Client: Which surface of my target, a flagellar protein, does this nanobody cover? Residues are numbered straight along each chain as shown.

Target: MIQLTRFNGAQFYLNATHIETVESTPDTVITLLTGKKHIVKETAEEVIARILRFYQHAFPAFTPPRMPEDDSIE

Starting nanobody: EVQLQASGGGLVQAGGSLRLSCAASGRTSGLLVMAWFRQAPGKEREFVTAIIWVGGFTSYTDSVKGRFTISRDNAKNTVYLEMNSLKPEDTAVYYCATSKTLSFRGLAGAESYSYWGQGTQVTVSS

The predicted pose of the binder on its target:
């Protein structure tokens, strides 16, 4: 789960694994696998960073993108 | 509007190396991802690699893993593709692409990218 903020200031949670796209327009738009959209106050960069940290935290053996995808990872 | 300029292509012997560059200019605020695609004559454009701007997450198509490395310049809107152990089947026009929309499941799909460079020719002779 990652915590996000609606424009009215209300906080809510999304399951990071259900997010299909993050779009940077003047607004940050998150689209879920269901097609449902959320507009949030966080920047697209902040949202993506939280998604990536979620994957690192939930799967510590899963290396971040700066690691090679060769045999040495697994 | 975003403009992409790809460079660094050329002719190289099998087993050789090349380094491609893709520089973004114009209204680059909000770019989230950059990728390389390639197209050989008579074939469809195929995904090679991508890098997510935040955190530097990378993905590679299987045929280039261990041979190609994508990286970015921290100070500029430029990405590089280091190509080592080149094979004749790597011969193609290499295109860079970018988007202000990051698709986690569609990272390898050309439809996920909004801005495209003109391409640079890579030719690997046997």
């Amino acid at each position: 789960m990652i915590q996000l903020t609606r424009f009215n200031g209300a906080q809510f949670y999304l399951n990071a694994t259900h997010i299909e796209t993050v779009e940077s327009t003047p607004d940050t738009v998150i689209t879920l696998l269901t097609g449902k959209k959320h507009i949030v106050k966080e920047t697209a960069e902040e949202v993506i960073a939280r998604i990536l940290r979620f994957y690192q935290h939930a799967f510590p053996a899963f290396t971040p993108p700066r690691m090679p995808e060769d045999d040495s990872i697994e | 509007e975003v403009q992409l300029q790809a460079s660094g292509g050329g002719l190289v012997q099998a087993g050789g190396s090349l380094r491609l560059s893709c520089a973004a200019s114009g209204r680059t605020s909000g770019l989230l991802v950059m990728a390389w695609f390639r197209q050989a004559p008579g074939k469809e454009r195929e995904f090679v690699t991508a890098i997510i701007w935040v955190g530097g997450f990378t993905s590679y198509t299987d045929s280039v893993k261990g041979r190609f490395t994508i990286s970015r310049d921290n100070a500029k809107n430029t990405v590089y593709l280091e190509m080592n152990s080149l094979k004749p089947e790597d011969t193609a026009v290499y295109y860079c692409a970018t988007s202000k929309t990051l698709s986690f499941r569609g990272l390898a799909g050309a439809e996920s990218y909004s801005y495209w460079g003109q391409g640079t020719q890579v030719t690997v002779s046997s």

Consultant: It covers a strand and a helix lying side by side. The strand, Glu20 to Ser24 of the target, offers its backbone to the binder. The helix offers a mostly greasy face, with the target's Ala44, Ile48, Ala49, Ile51 and Leu52, plus one acidic residue, Glu45. The target's Ile19 and Leu33 sit at the edge. The structures and the verdicts on each mutant are computed predictions; no binding has been measured.

The binder's third loop does most of the work. Lys100, Leu102 and Phe104 each form a backbone hydrogen bond to the strand, at the target's Ser24, Val22 and Glu20. Leu102 also meets the target's Ile48, and Phe104 meets Ile19 and Ile51. From the first two loops, Leu32 and Val54 cover the helix.

Client: Start with Gly30Asp/Val54Ile. What do the old residues do?

Consultant: Gly30, in the first loop, only grazes the target's Ser24 and Glu45. Val54, in the second, rests against the target's Glu45, Ile48 and Ala49.

The mutant is predicted to bind worse than the starting design, which remains the best design so far. Asp30 does gain a hydrogen bond to the target's Ser24, and Ile54 keeps all of valine's contacts, but the binder's Leu32 loses touch with Glu45. A possible reason is that Asp30 brings negative charge close to the acidic Glu45. The two mutations can't be separated.

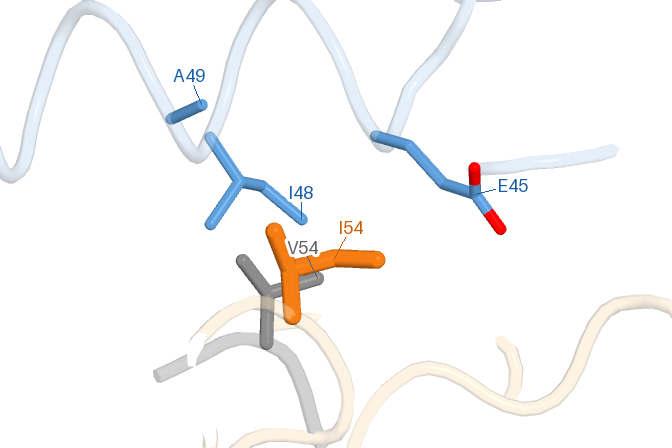
Val54Ile beside the target's Glu45, Ile48 and Ala49, with the old side chain in gray, the new one in orange and the target's residues in blue. Only one of the repeated predictions is pictured each time, with dashes for its possible hydrogen bonds; the text follows the consensus of the predictions, so the two can differ.

Client: Next, Phe57Val/Arg105Tyr, in the second and third loops?

Consultant: Phe57 has no steady contact with the target, while Arg105 lies against the target's Leu33.

This mutant is predicted to bind better, and becomes the best design so far. The binder shifts a little on the target. Val57 now reaches the target's Leu52, and Tyr105 covers Leu33 and Pro65 while its side chain hydrogen-bonds to the backbone of Thr17. The binder's Phe104 also picks up Ile48. Tyrosine plausibly suits this edge because it joins a flat greasy ring to a polar group, though Val57 may share the credit.

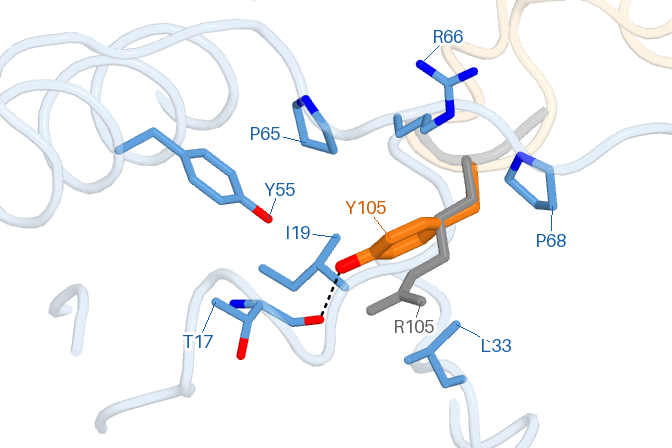
Arg105Tyr near the target's Thr17, Leu33 and Pro65, with the old binder laid onto the new pose.

Client: Then Gly30Arg/Val54Thr/Tyr105Asn, on top of that design?

Consultant: Gly30 still just grazes the target's Ser24. Val54 covers Glu45, Ile48 and Ala49, and Tyr105 has the contacts just described.

The prediction is for worse binding, so the best design so far is unchanged. Arg30 now lies along the target's Ser24 and Thr25, but Thr54 no longer meets Glu45. Asn105 makes only slight contact with Glu20 and Leu33, and the hydrogen bond to Thr17 is gone. Asparagine has no ring to cover the greasy edge, which may be part of the cause.

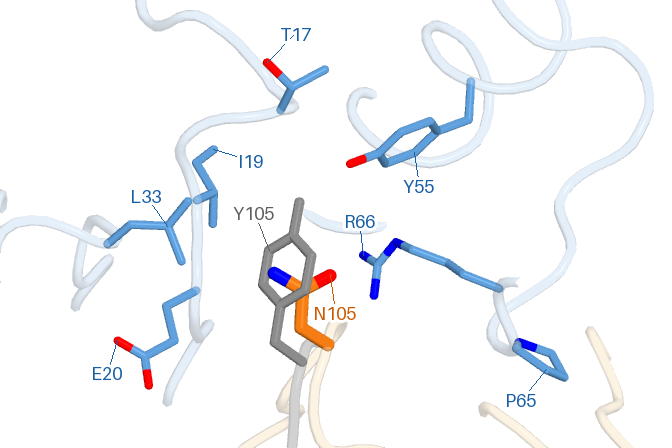
Tyr105Asn near the target's Thr17, Glu20, Leu33 and Pro65.

Client: What about Leu32Ile/Ser103Gly?

Consultant: Leu32, in the first loop, sits against the target's Ala44, Glu45 and Ile48. Ser103, in the third, has only slight contact with Glu20 and Thr21.

The mutant is predicted to bind much worse, and is dropped. The model can't settle on how it docks, so there are no new contacts to read. Isoleucine is as greasy as leucine, so polarity doesn't explain the drop. Glycine may make the third loop too flexible, but that is a guess.

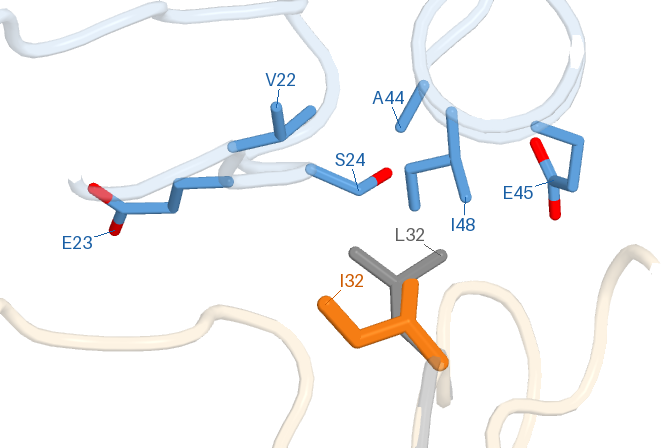
Leu32Ile near the target's Ala44, Glu45 and Ile48, with the mutant laid onto the earlier pose.

Client: And Phe104Arg/Glu111Tyr?

Consultant: Phe104 is buried against the target's Ile19, Ile48 and Ile51, and its backbone bonds to Glu20. Glu111, late in the third loop, has no steady contact.

Much worse binding is predicted here, and the best design so far stands. No reliable docking comes out of the model. The likely problem is a charged arginine placed among three isoleucines, though Glu111Tyr came with it.

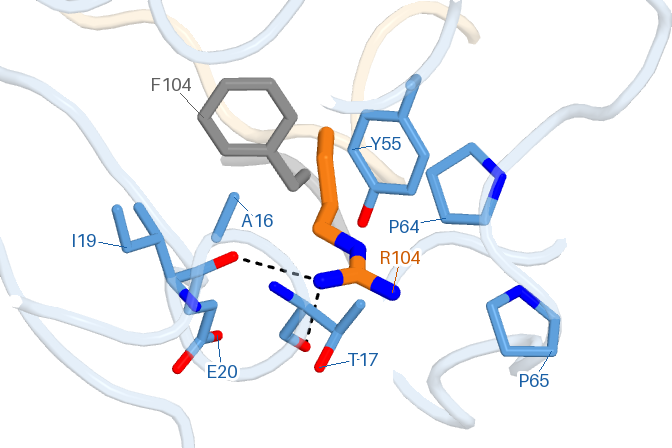
Phe104Arg near the target's Ile19, Glu20 and Tyr55.

Client: Now Gly30Pro/Lys100Arg/Leu107Ile?

Consultant: Gly30 grazes the target's Ser24, Lys100 bonds to that same residue through its backbone, and Leu107, in the third loop, has no steady contact.

The triple mutant is predicted to bind better and is the new best design so far. Pro30 now rests against Ser24, Arg100 keeps the backbone bond, and Ile107 still touches nothing steadily. The visible gain is at Pro30, whose ring offers more surface than glycine, but the contacts don't show how much each mutation contributes.

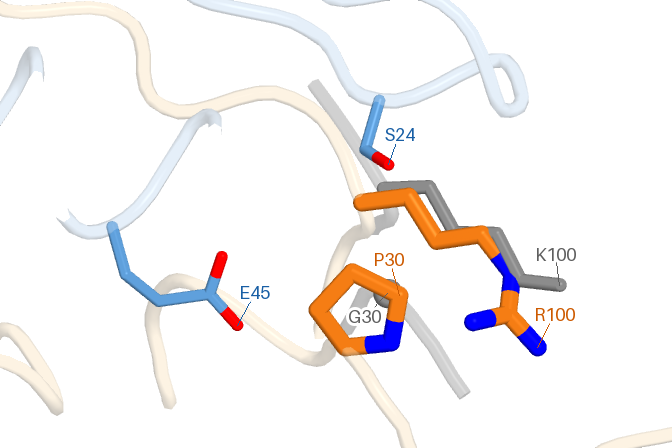
Lys100Arg and Gly30Pro near the target's Ser24 and Glu45.

Client: Building on that, Arg100Asp/Leu102Phe/Tyr105Ser?

Consultant: Arg100 has its backbone bond to the target's Ser24. Leu102 has one to Val22 and also covers Ile48. Tyr105 hydrogen-bonds to the backbone of Thr17 and lies on Leu33.

It is predicted to bind much worse, so nothing is carried forward. Asp100 and Phe102 keep their predecessors' contacts, but Ser105 has no steady contact at all. The binder shifts, and its Pro30 moves from Ser24 to Glu45. Serine is probably too small to replace tyrosine at the edge, and the other two mutations may also do harm.

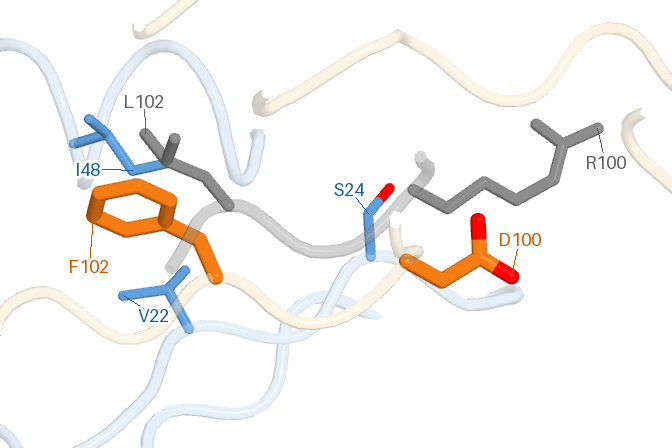
Leu102Phe and Arg100Asp near the target's Val22, Ser24 and Ile48.

Client: Leu102Gln/Phe104Arg puts two polar side chains in the middle of the third loop. What do they replace?

Consultant: They replace Leu102, on the target's Ile48, and Phe104, on Ile19 and Ile51. Both also hold the strand through their backbones.

Predicted binding is much worse, and the best design so far stays. The docking is unreliable, so new contacts can't be given. Both mutations put polar or charged groups where the target is greasy, which probably costs more than it returns.

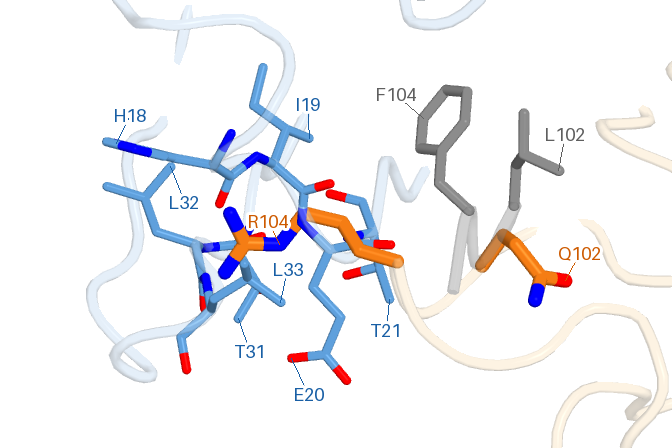
Phe104Arg and Leu102Gln near the target's Ile19, Glu20 and Thr21, with the mutant laid onto the earlier pose.

Client: Val54Tyr/Leu102Phe/Tyr105Val keeps things mostly greasy. How does it fare?

Consultant: Val54 covers the target's Glu45, Ile48 and Ala49. Leu102 and Tyr105 have the roles already described.

This one, too, is predicted to bind much worse and is set aside, again without a trustworthy pose. Size may matter: Tyr54 is far bulkier than valine, and Val105 is smaller than tyrosine and lacks its polar group. The prediction doesn't say which mutation weighs most.

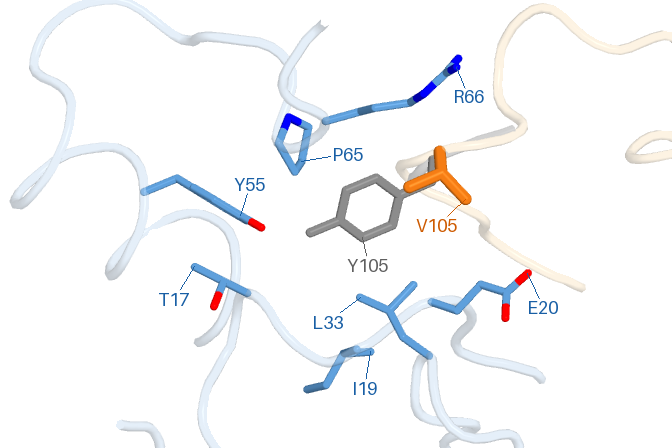
Tyr105Val near the target's Thr17, Leu33 and Pro65, with the mutant laid onto the earlier pose.

Client: Val54Leu/Arg100Thr/Ser103Gly looks gentler. Is it?

Consultant: Val54 sits on the helix, Arg100 bonds to the target's Ser24 through its backbone, and Ser103 lightly touches Glu20 and Thr21.

Binding is predicted to be much worse, and the best design so far is kept. The model again finds no dependable docking. Leucine is close to valine in character, so the contacts offer no clear explanation.

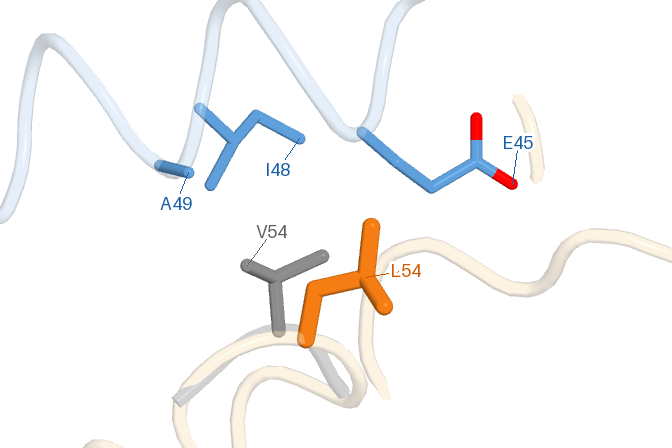
Val54Leu near the target's Glu45, Ile48 and Ala49, with the mutant laid onto the earlier pose.

Client: Arg100Pro/Leu102Tyr/Ser103Tyr changes nearly a whole stretch of the third loop. What is at stake?

Consultant: Two backbone bonds to the strand, from Arg100 and Leu102, plus Leu102's contact with the target's Ile48 and Ser103's light touch on Glu20 and Thr21.

The mutant is predicted to bind much worse, and isn't adopted. Its position on the target is uncertain. Two bulky tyrosines may crowd a loop that lies close to the strand, with a rigid proline beside them.

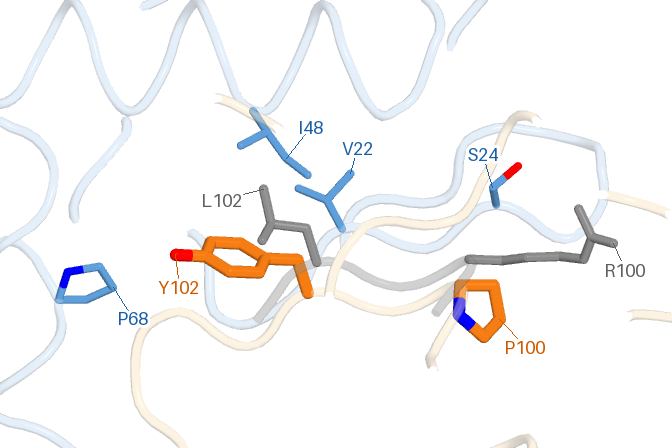
Leu102Tyr and Arg100Pro near the target's Val22, Ser24 and Ile48.

Client: Val57Phe/Tyr105Trp enlarges two side chains. What do they touch beforehand?

Consultant: Val57 touches the target's Leu52, and Tyr105 has its hydrogen bond to Thr17 and its contact with Leu33.

Despite a readable pose, much worse binding is predicted, and the best design so far holds. Phe57 leaves Leu52 for Thr63 and Pro64. Trp105 spreads over Glu20, Leu33, Pro65 and Arg66 but loses the hydrogen bond to Thr17. More contacts, then, need not mean a better prediction. That lost bond may matter, as may the move away from Leu52.

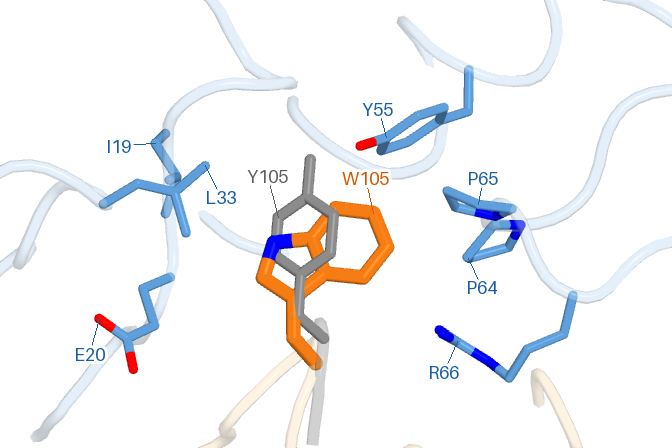
Tyr105Trp near the target's Glu20, Leu33, Pro65 and Arg66.

Client: And tryptophan with different partners, in Leu102Glu/Ser103Arg/Tyr105Trp?

Consultant: Leu102 covers the target's Ile48, Ser103 has only light contact, and Tyr105 holds the edge.

The outcome is again predicted to be much worse, leaving the best design so far in place. No pose can be relied on. Glu102 would put a negative charge where leucine met a greasy residue, a likely contributor among three mutations.

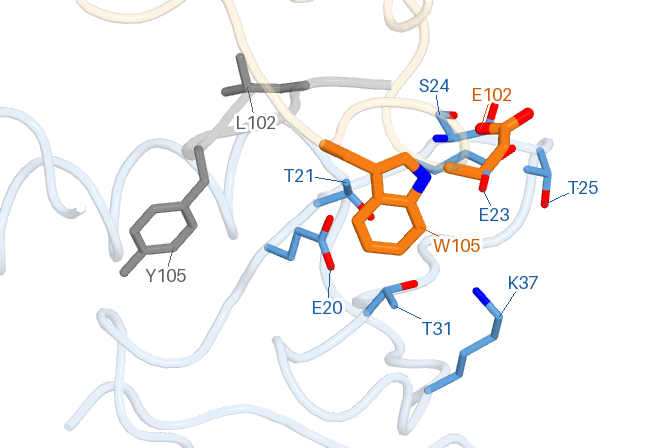
Tyr105Trp and Leu102Glu near the target's Glu20, Thr21 and Ser24, with the mutant laid onto the earlier pose.

Client: Val54Tyr/Phe104Ala?

Consultant: Val54 lies on the target's Glu45, Ile48 and Ala49, and Phe104 on Ile19 and Ile51.

It is predicted to bind much worse and goes no further, with its docking unresolved. Alanine is greasy but small, so it probably can't fill phenylalanine's place. Tyr54 clouds the reading.

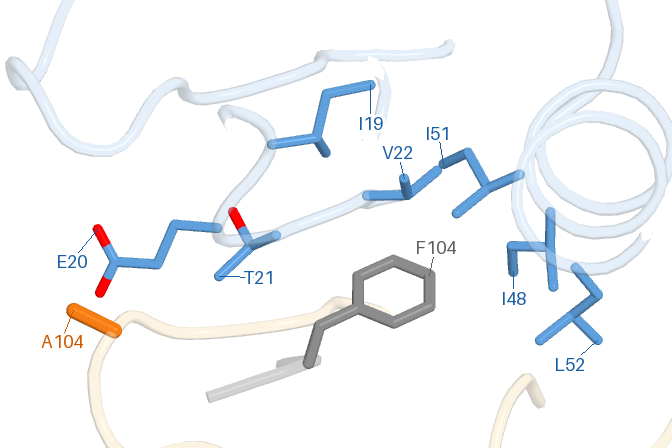
Phe104Ala near the target's Ile19, Ile48 and Ile51, with the mutant laid onto the earlier pose.

Client: Val54Tyr/Thr101Tyr/Phe104Leu keeps a larger greasy residue at 104. Does that change the picture?

Consultant: Thr101, in the third loop, rests on the target's Thr21 and Glu23; Val54 and Phe104 are as before.

The prediction is still much worse binding, so the best design so far survives. The pose is not dependable. Leucine lacks phenylalanine's aromatic ring, but the two added tyrosines are just as open to blame.

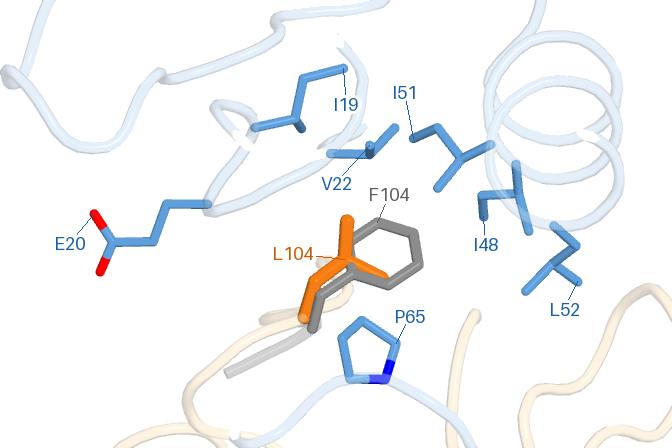
Phe104Leu near the target's Ile19, Ile48 and Ile51.

Client: Val57Tyr/Leu102Thr/Ser103Thr?

Consultant: Val57 touches the target's Leu52, Leu102 covers Ile48 and bonds to Val22, and Ser103 has slight contact with Glu20 and Thr21.

Much worse binding is predicted, and the mutant is not kept. The binder shifts. Tyr57 swaps Leu52 for Pro64, and Thr102 keeps its backbone bond but loses Ile48. Thr103 gains a side-chain hydrogen bond to the backbone of Glu20, and Tyr105 now lies on Thr17 and Ile19, while Phe104 loses Ile19. The new polar bond apparently doesn't repay the lost greasy contacts.

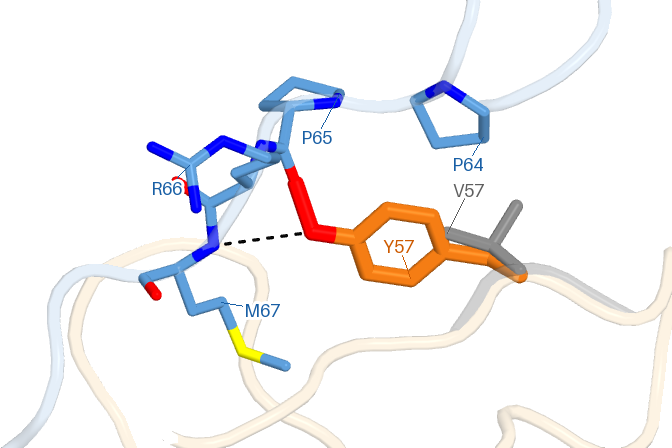
Val57Tyr near the target's Pro64, Pro65 and Arg66, with the old binder laid onto the new pose.

Client: Val54Thr/Arg100Lys/Tyr105Arg brings back two residues from the starting design. What do they replace?

Consultant: Arg100, with its backbone bond to the target's Ser24, and Tyr105, on Leu33 and bonded to Thr17. Val54 is on the helix.

The mutant is predicted to bind much worse, and the best design so far remains. Lys100 keeps the backbone bond, but Thr54 loses Glu45. Arg105 lies on Leu33 and Arg66 without the bond to Thr17, and the binder shifts so that Pro30 also meets Glu45. Two positive charges, Arg105 and the target's Arg66, would tend to repel.

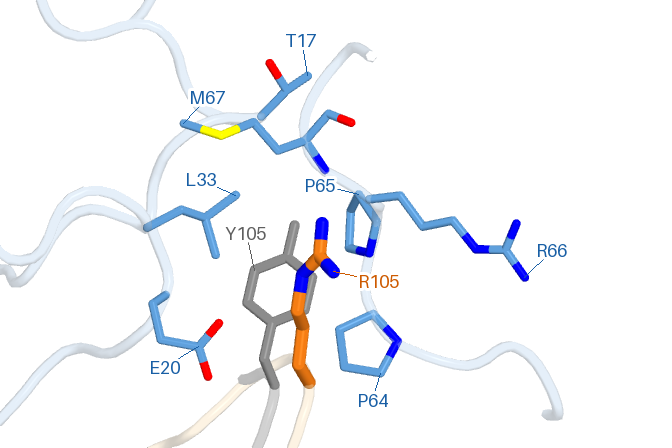
Tyr105Arg near the target's Thr17, Leu33 and Arg66.

Client: And Thr58Leu/Arg100Glu/Tyr105Val?

Consultant: Thr58, in the second loop, has no steady contact. Arg100 and Tyr105 have their usual roles.

It is predicted to bind much worse, and is not carried forward. Leu58 finds only a faint contact with the target's Pro65, and Glu100 keeps the backbone bond. Val105 just brushes Glu20 and Leu33, with no hydrogen bond to Thr17. The binder shifts, and Pro30 adds contact with Glu45. The weakened edge at 105 is the clearest loss, though not proof of the cause.

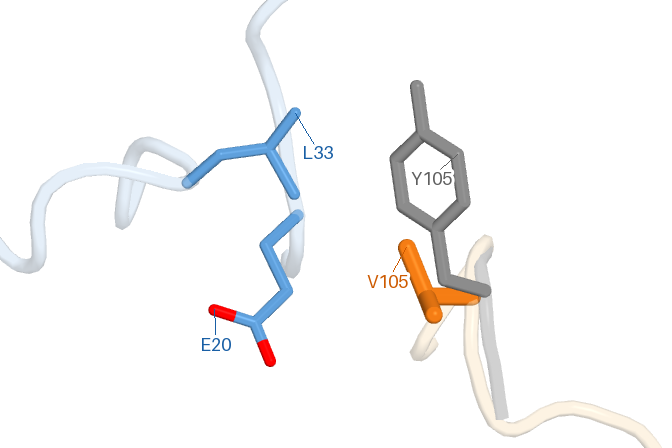
Tyr105Val near the target's Glu20 and Leu33, with the old binder laid onto the new pose.

Client: Which design comes out on top?

Consultant: The Gly30Pro/Lys100Arg/Leu107Ile mutant, which also carries Phe57Val/Arg105Tyr. It is predicted to bind better than the starting design.

Final design: EVQLQASGGGLVQAGGSLRLSCAASGRTSPLLVMAWFRQAPGKEREFVTAIIWVGGVTSYTDSVKGRFTISRDNAKNTVYLEMNSLKPEDTAVYYCATSRTLSFYGIAGAESYSYWGQGTQVTVSS

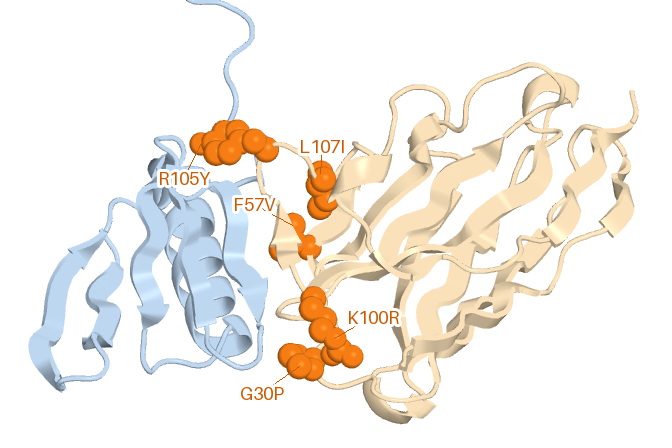
The whole final complex, with the target in pale blue, the binder in pale orange and the side chains that differ from the start as orange spheres.

Client: So what does this target want from a binder?

Consultant: The predictions favor a third loop that runs along the target's strand, with backbone bonds from positions 100, 102 and 104, and greasy side chains turned to the helix. Those bonds aren't enough alone, since several mutants that keep some of them are still predicted to bind much worse.

At 104, keep phenylalanine; arginine, alanine and leucine all appear in much worse mutants. At 102, keep leucine, as polar, charged and aromatic replacements all fare badly. At 105, tyrosine is favored for its ring and its hydrogen bond to the target's Thr17; asparagine, serine, valine, arginine and tryptophan all come with losses.

Toward the helix, leucine at 32 and valine at 54 are the safest choices, and at 57 a compact valine that meets Leu52 looks better than phenylalanine or tyrosine. At 30, proline appears in the best design, while aspartate and arginine appear in worse ones. At 100, arginine is favored, though its side chain shows no contact that explains why.

Avoid charge against the isoleucines, and bulk or extra flexibility in the third loop. Hold all of this with some doubt: every mutant combines at least two mutations, so no position has been tested alone.